Biochemist: The target is the SseB protein N-terminal domain-containing protein from Thermomonosporaceae.

Target sequence: MNQPPAEAPVPQQGPRPYDRQRYEELTQRLGRALLEVAPAGWRRIDLTVLLLAGVGDLRLTVIMPDGSSPAVDPPRECMPVAAELRSMMYRPDEGTWFGLRFMMDPPSAYWISFNGDFDPGWDPPVPPETWAGDLAVFPRADEHIPGWLRERLGQTAGAGGR

Starting binder: MIESVRKTIEFDFEKEELKIEIDPSASPKLQKKAQAFIDEREEAVRKALENGDFDGVADILGLPIPPGKPGKPKPWKVELVFFDFDEDGELQ

Predicted complex (target, then binder):
């Protein structure tokens, strides 16, 4: 398959108030969606989600007890769930996260963490207008824009004497 | 029944220590599970840090990117959730 079939564009949801109960529902929903696709006997489930307004990337690794990693497609449901989390976790002037990692080990644990500060490492890189579009939806005060993000916004693009 | 234990994991690279607190309102059974989980991983994190294996630290702790080098590391906030599935293994 050359690209995912009929994936809806990542919803552009602007900032929403944080709600602890909804946060817990959404993180549990991630876990349920992953359990539905993981092969029986899995040893570890490892989901990484990268998000900006209008674009997203899901990467799922499932590790079996023998160390093998069967090919498992990430559930498409994870994208709108992560987008809602991203919107409600926005803090005025500080921004929201660019990536999350969600991991599960048997029998009954998951853990989740978020990256709001460091270059998430899109590969291939997203264009500067995508970064600018995201900051228009999730604005940051100048002191909360990291140097790597300023560079990607293209303040130096084309400055090389063209 | 679903319960959660919220934790903040902070790295003290000088002491090579993790600061982890367990929510005292969680049930004793869940507190035991959370403590055992932490104990197993703390040793692995120590070994990874001794070897400069920051990718390994990220894999052990579930961080979206490797933590920074010692000096002025930014603390990572990781939410660890343990719960009892019902006897049929269902999440709501």
């Amino acid at each position: 398959m050359n690209q995912p079939p009929a994936e809806a564009p990542v919803p552009q949801q602007g900032p929403r108030p944080y709600d602890r109960q909804r946060y817990e529902e959404l993180t549990q929903r991630l876990g349920r969606a992953l359990l539905e696709v993981a092969p029986a006997g899995w040893r570890r489930i490892d989901l990484t989600v990268l998000l900006l307004a209008g674009v997203g990337d899901l990467r799922l690794t499932v590790i079996m007890p023998d160390g093998s990693s069967p090919a498992v497609d990430p559930p498409r449901e994870c994208m709108p769930v992560a987008a809602e989390l991203r919107s409600m976790m926005y803090r005025p002037d500080e921004g929201t996260w660019f990536g999350l990692r969600f991991m599960m080990d048997p029998p009954s644990a998951y853990w989740i963490s978020f990256n709001g500060d460091f270059d998430p490492g899109w590969d291939p890189p997203v264009p500067p207008e995508t970064w600018a579009g995201d900051l228009a939806v999730f604005p940051r005060a100048d002191e909360h824009i990291p140097g790597w993000l300023r560079e990607r916004l293209g303040q130096t693009a084309g400055a090389g004497g063209r | 029944m679903i319960e959660s234990v919220r934790k903040t994991i902070e790295f003290d690279f000088e002491k090579e220590e993790l600061k982890i607190e367990i929510d005292p309102s969680a049930s004793p059974k869940l507190q035991k599970k959370a403590q055992a989980f932490i104990d197993e991983r703390e040793e692995a994190v120590r070994k990874a840090l001794e070897n400069g294996d920051f990718d390994g630290v990220a894999d052990i702790l579930g961080l979206p990117i490797p933590p920074g080098k010692p000096g002025k590391p930014k603390p990572w906030k990781v939410e660890l959730v343990f719960f009892d599935f019902d006897e049929d293994g269902e999440l709501q």

Structural biologist: All structures and binding effects here are computed predictions, not experimental measurements.

Biochemist: The first mutant carries S4K, P64D, V78T and F82L. In the binder, S4 has no steady target contact, while loop residue P64 rests on target L100, R101 and S113 through N115. Strand residues V78 and F82 lie against target W111 and A109, respectively. What happens?

Structural biologist: The modelled interface deteriorates sharply, leaving no reliable pose. Disturbing loop and strand packing together may be responsible. The starting binder remains the current lead.

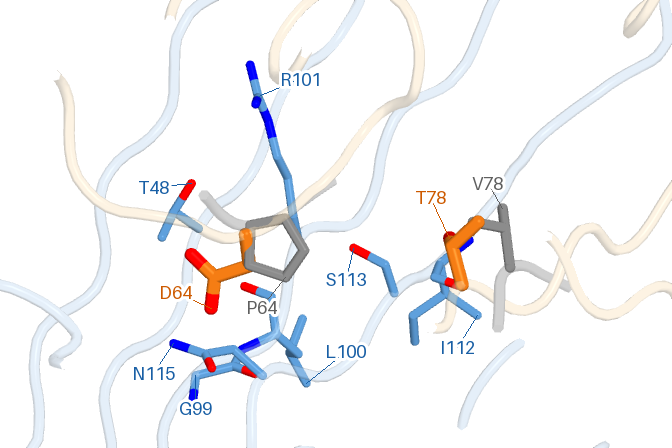
P64D and V78T near target L100, R101 and I112, with old side chains gray, new ones orange and target residues blue. These views use one predicted model apiece and draw its polar contacts as dashes; some don't hold up in repeat predictions, and the text doesn't count them.

Biochemist: What about I2T, R6E, L63D and W76I? Binder I2 grazes target Q28, and R6 has no lasting contact. The backbone of L63 hydrogen-bonds to target R101, and W76 covers target N115 and F118.

Structural biologist: That is predicted to be damaging, and the binder's placement becomes uncertain. Losing bulky hydrophobic side chains at 63 and 76 could explain it.

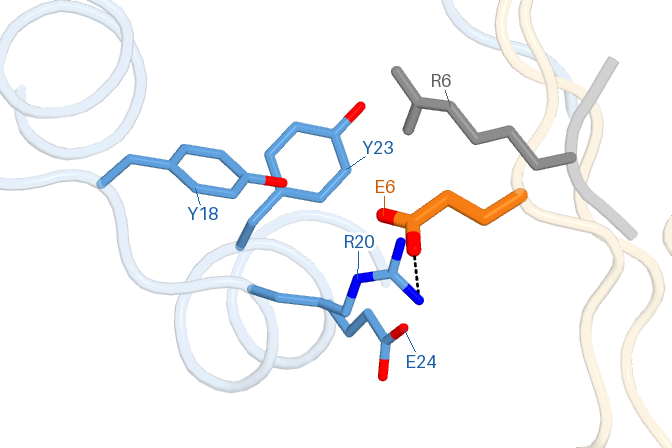
R6E near target R20, Y23 and E24.

Biochemist: And D59F with Q92H? In the binder's second helix, D59 forms a salt bridge with target R101 and a backbone hydrogen bond to target R44. Terminal Q92 has no regular partner.

Structural biologist: The modelled interface deteriorates, with no trustworthy pose. Phenylalanine cannot pair with arginine's charge as aspartate does, which makes D59F the likelier cause.

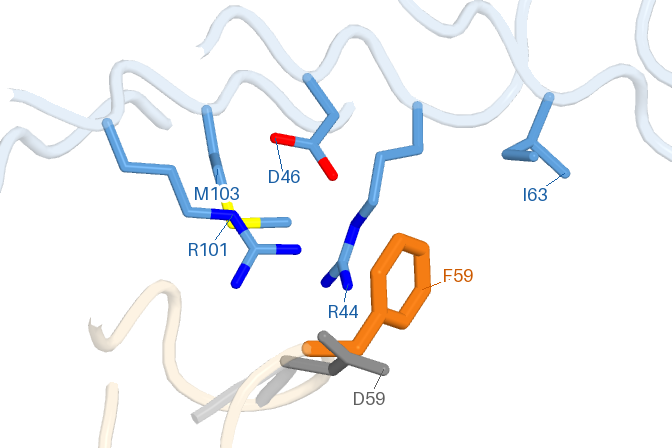
D59F near target R44, D46 and R101.

Biochemist: Suppose G62A accompanies P64D. Binder loop residue G62 only brushes target R101, M103, W111 and S113, while P64 sits on the patch around target L100 and N115.

Structural biologist: The pair is predicted to be tolerated, with little net change, so the current lead stays. A62 packs against target R101, M103 and W111, and its backbone hydrogen-bonds to target S113. D64 keeps only target N115. Alanine's added packing may offset what the proline provided.

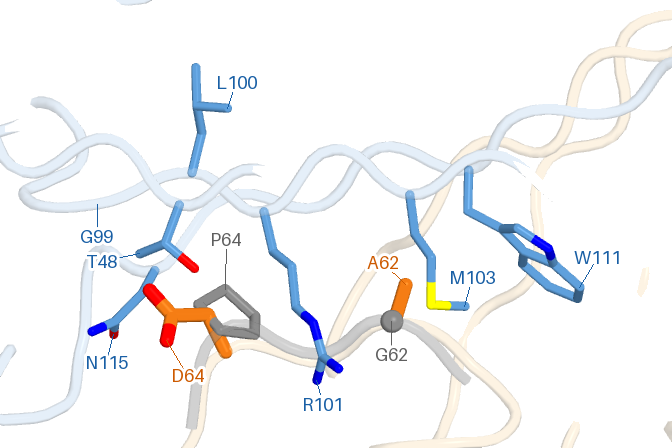
P64D and G62A near target R101, M103, W111 and N115.

Biochemist: Next come L63Y, P64S and F82M. The original residues supply a backbone bond to target R101, packing around target S113, and contact with target A109, respectively.

Structural biologist: A large deterioration is predicted, and no pose is dependable. Exchanging a rigid proline for serine beside a larger aromatic residue might unsettle the loop.

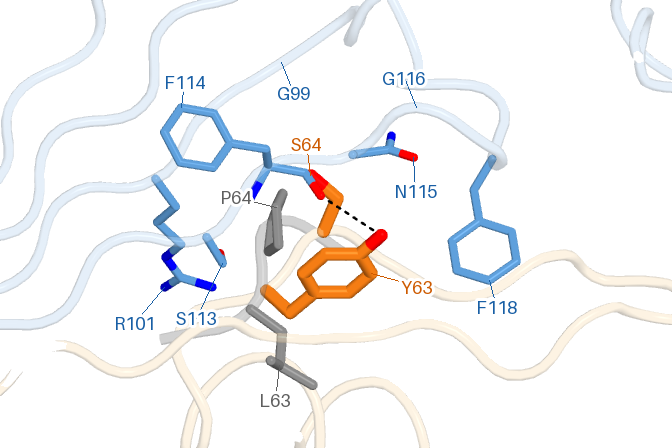
P64S and L63Y near target R101, S113 and N115.

Biochemist: How do R41K, P64K, K77T and L80Y fare? Binder R41, in the first helix, pairs with target D105 near the like-charged R44. P64 packs against target R101, K77 skims target I112 and S113, and L80 leans on target W111.

Structural biologist: They are predicted to be severely damaging, with no credible placement. Lysine at 64 could repel target R101, and tyrosine might crowd target W111, but neither is tested alone.

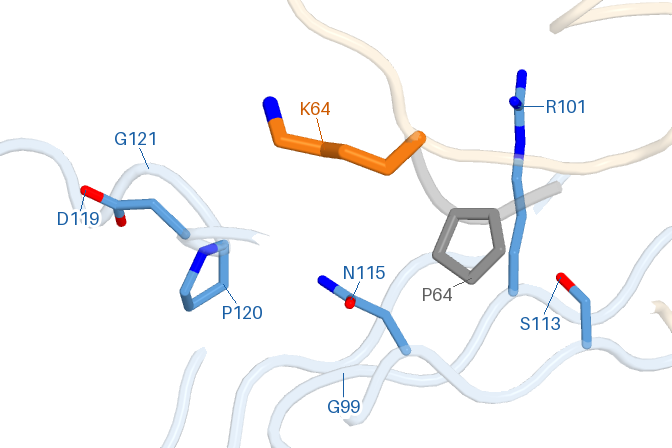
P64K near target R101, N115 and D119.

Biochemist: Take P64D with W76E. Both original residues touch target N115, and the tryptophan, on the binder's third strand, also meets target F118.

Structural biologist: Here the modelled interface deteriorates greatly, and the pose is unresolved. Trading both rings for carboxylates may remove too much packing from this binder.

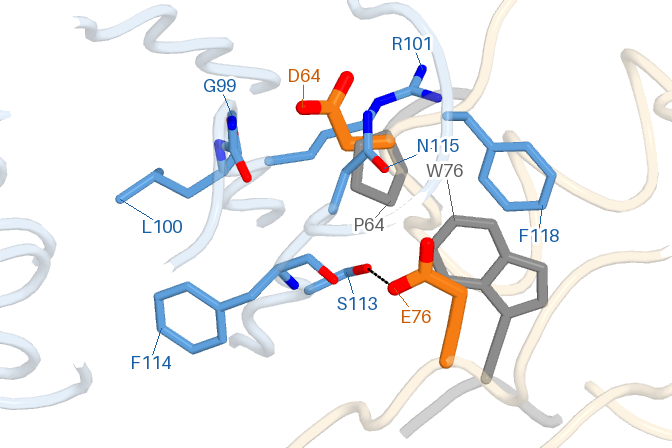
P64D and W76E near target R101, N115 and F118.

Biochemist: And P64D with R6K? The proline lies on target L100 and its neighbours, while R6, on the binder's first strand, holds no steady contact.

Structural biologist: This is predicted to be strongly damaging too, without a reliable pose. R6K is conservative, so suspicion falls on P64D, which has so far been tolerated only beside G62A.

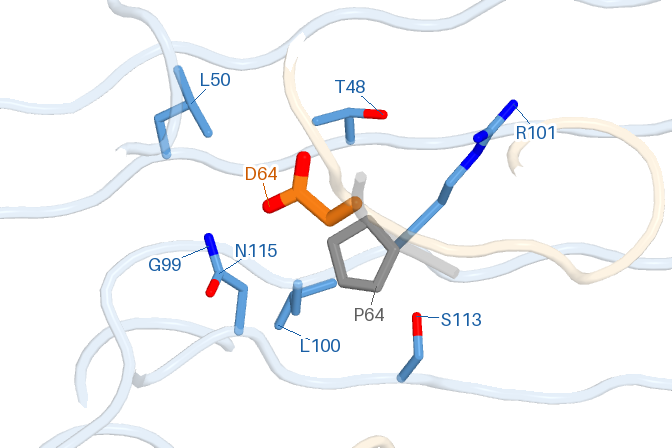
P64D near target L100, R101 and S113.

Biochemist: Another mutant combines R41G, K74N, E79I and F85K. Binder R41, K74 and E79 form salt bridges with target D105, D117 and R20, respectively. E79 also hydrogen-bonds to target Y23 and the backbone of target I112, and F85 touches target S108.

Structural biologist: The modelled interface deteriorates badly, and no convincing arrangement emerges. Removing those complementary charges together is a plausible reason.

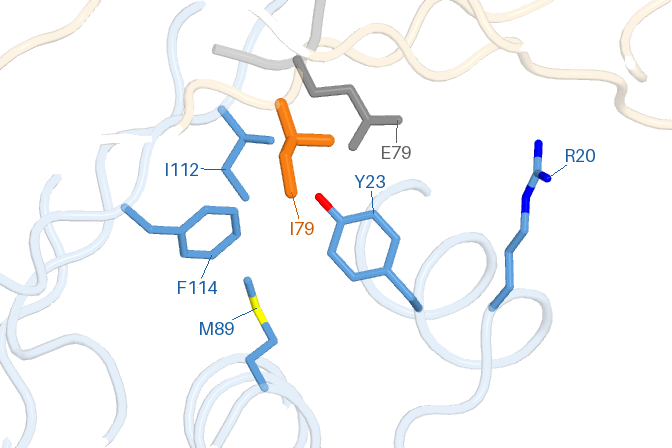
E79I near target R20, Y23 and I112.

Biochemist: What of I60P, L63M and K74Q? Binder I60, in the second helix, just reaches target W111. L63 bonds through its backbone to target R101, and K74 pairs with target D117.

Structural biologist: Heavy damage is predicted, with the pose left uncertain. Proline may distort the helix, and glutamine cannot keep the salt bridge.

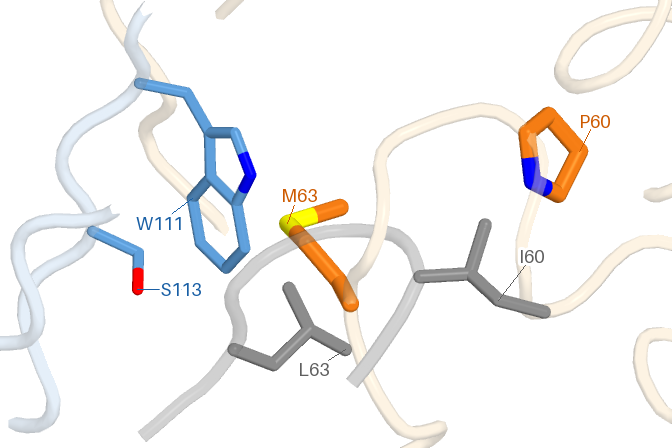
L63M and I60P near target W111 and S113.

Biochemist: Consider I2Q and R6Y, on the binder's first strand. I2 lightly touches target Q28, and R6 has no consistent partner.

Structural biologist: They are predicted to be tolerated, leaving things about level, and are not kept. Q2 still grazes target Q28 and Y6 finds no steady contact, while binder F85 shifts from target S108 to L35. Both positions seem peripheral.

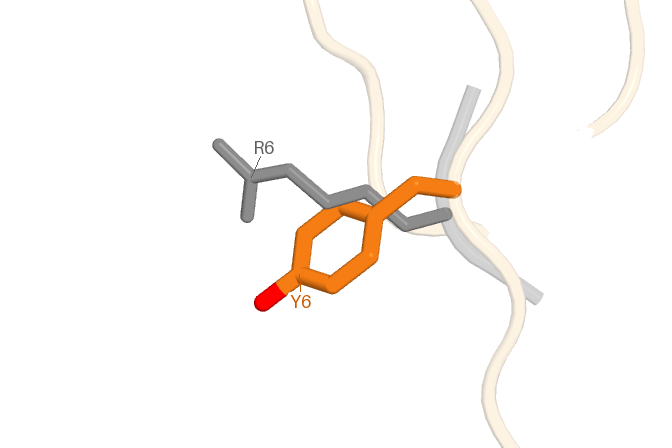
R6Y, with the old binder laid onto the new pose and no target residue close enough to draw.

Biochemist: Now I60L with G62A. Both original residues make only glancing contact with target W111, and G62 also with target R101, M103 and S113.

Structural biologist: The modelled interface improves, and this becomes the current lead. A62 packs on target M103 and W111, with a backbone hydrogen bond to target S113. L60 only brushes that hydrophobic pair, but binder I9 and L61 now pack on target W111. Alanine's methyl group probably fills a small gap, though I60L may contribute.

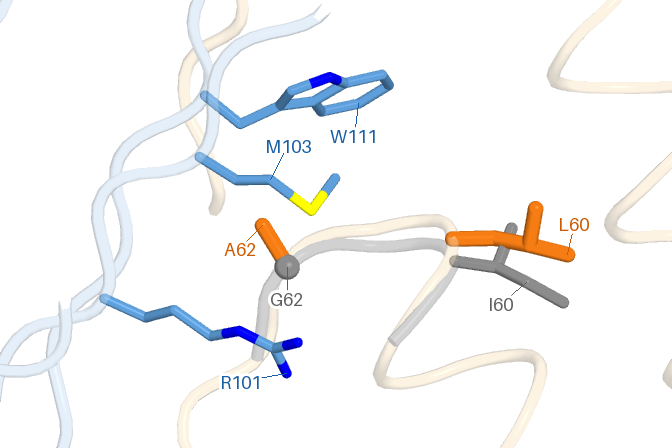
G62A and I60L near target R101, M103 and W111.

Biochemist: On that lead, what do D59T, A62D, P64Q and G71L do? Binder D59 pairs with target R101, A62 sits on target M103 and W111, and P64 lies along target S113 through N115. G71 has no stable contact.

Structural biologist: They are predicted to be highly damaging, and no pose can be trusted. The mutant gives up a salt bridge and puts charge at a hydrophobic contact, either of which could hurt.

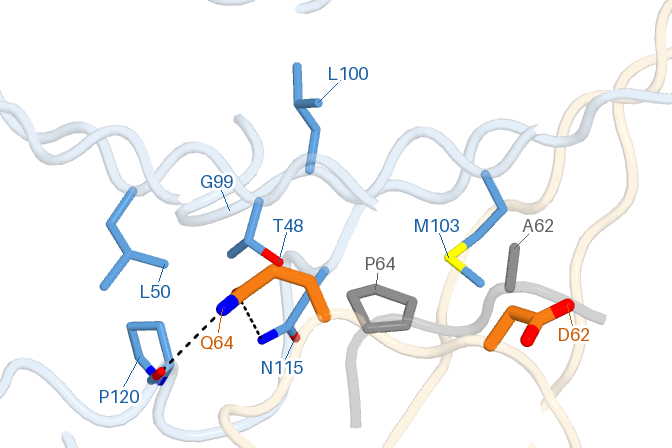
P64Q and A62D near target L100, M103 and N115.

Biochemist: What about S4K, K69Q and V78T? Binder S4 and K69 lack steady contacts, and V78 packs against target W111 and S113.

Structural biologist: This set is predicted to be advantageous and gives the new current lead. T78 still packs on target W111 and adds a hydrogen bond to the backbone of target I112. K4 and Q69 find no regular partners, and binder I65 loses target F118. Threonine plausibly helps by offering a hydroxyl while keeping valine's branched shape. S4K and V78T were also in the first mutant, so its loss may reflect P64D or F82L.

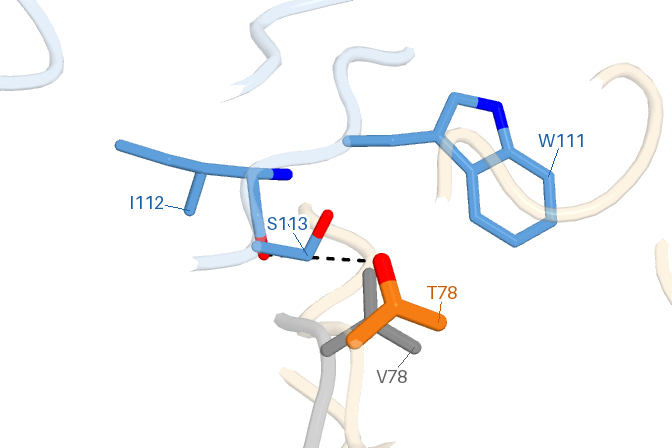
V78T near target W111, I112 and S113.

Biochemist: Then L30M, P64D, P73A and W76E. Binder L30, in the first helix, has no steady contact, and loop residue P73 grazes target F118. P64 lies along target S113 through N115, and W76 covers target N115 and F118.

Structural biologist: With these the modelled interface improves, and all are carried forward. D64 packs on target L100, R101 and N115, hydrogen-bonds to the backbone of target L100, and bonds through its own backbone to target S113. E76 keeps target F118, though it sits near the like-charged D117. M30 and A73 hold no steady contacts, while binder I65, P66 and Q69 gain packing on target F118.

P64D with W76E was predicted to be very damaging in the starting binder, so context appears to matter. A62 may seat the loop so that aspartate fits, but other residues differ too.

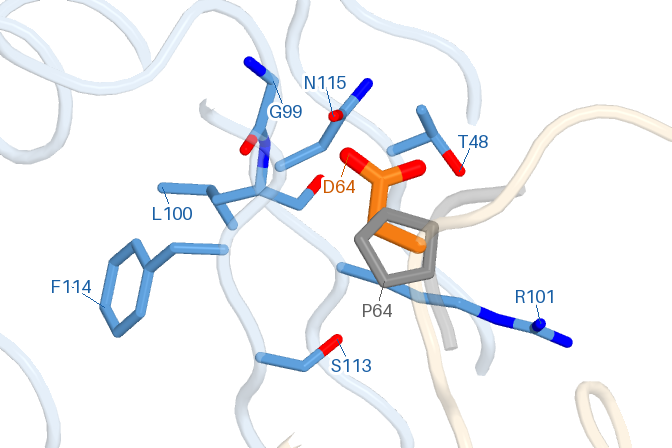
P64D near target L100, R101, S113 and N115.

Biochemist: Which design is best overall?

Structural biologist: That last mutant, whose confidently modelled interface is greatly improved over the start. It carries S4K, L30M, I60L, G62A, P64D, K69Q, P73A, W76E and V78T.

Final binder: MIEKVRKTIEFDFEKEELKIEIDPSASPKMQKKAQAFIDEREEAVRKALENGDFDGVADLLALDIPPGQPGKAKPEKTELVFFDFDEDGELQ

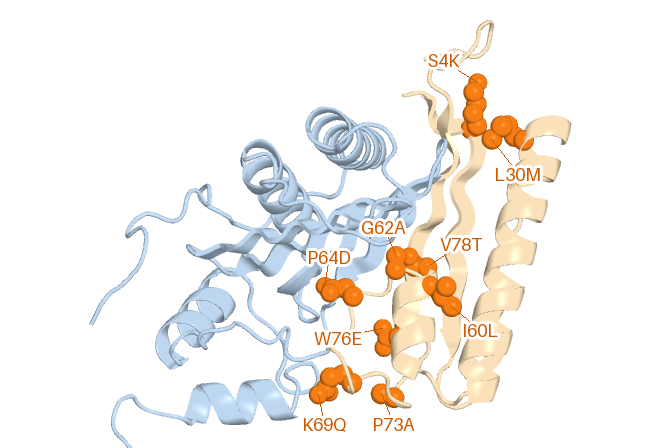
The whole final complex, with the target pale blue, the binder pale orange and side chains that differ from the start as orange spheres.

Biochemist: So what does this target want from a binder?

Structural biologist: The predictions favor a strand whose backbone pairs with target S108, Y110 and I112 through binder F83, V81 and E79. They favor hydrophobic side chains around target W111, from binder I9, F37, L61 and L80, with a small alanine at 62 and threonine at 78. Binder I65, P66 and Q69 cover target F118, while binder R41, D59 and K74 complement the charges of target D105, R101 and D117.

They argue against removing those salt bridges, or placing charge at 62 or proline at 60, although these warnings come from combined replacements. Aspartate at 64 is accommodated only in designs that also have alanine at 62.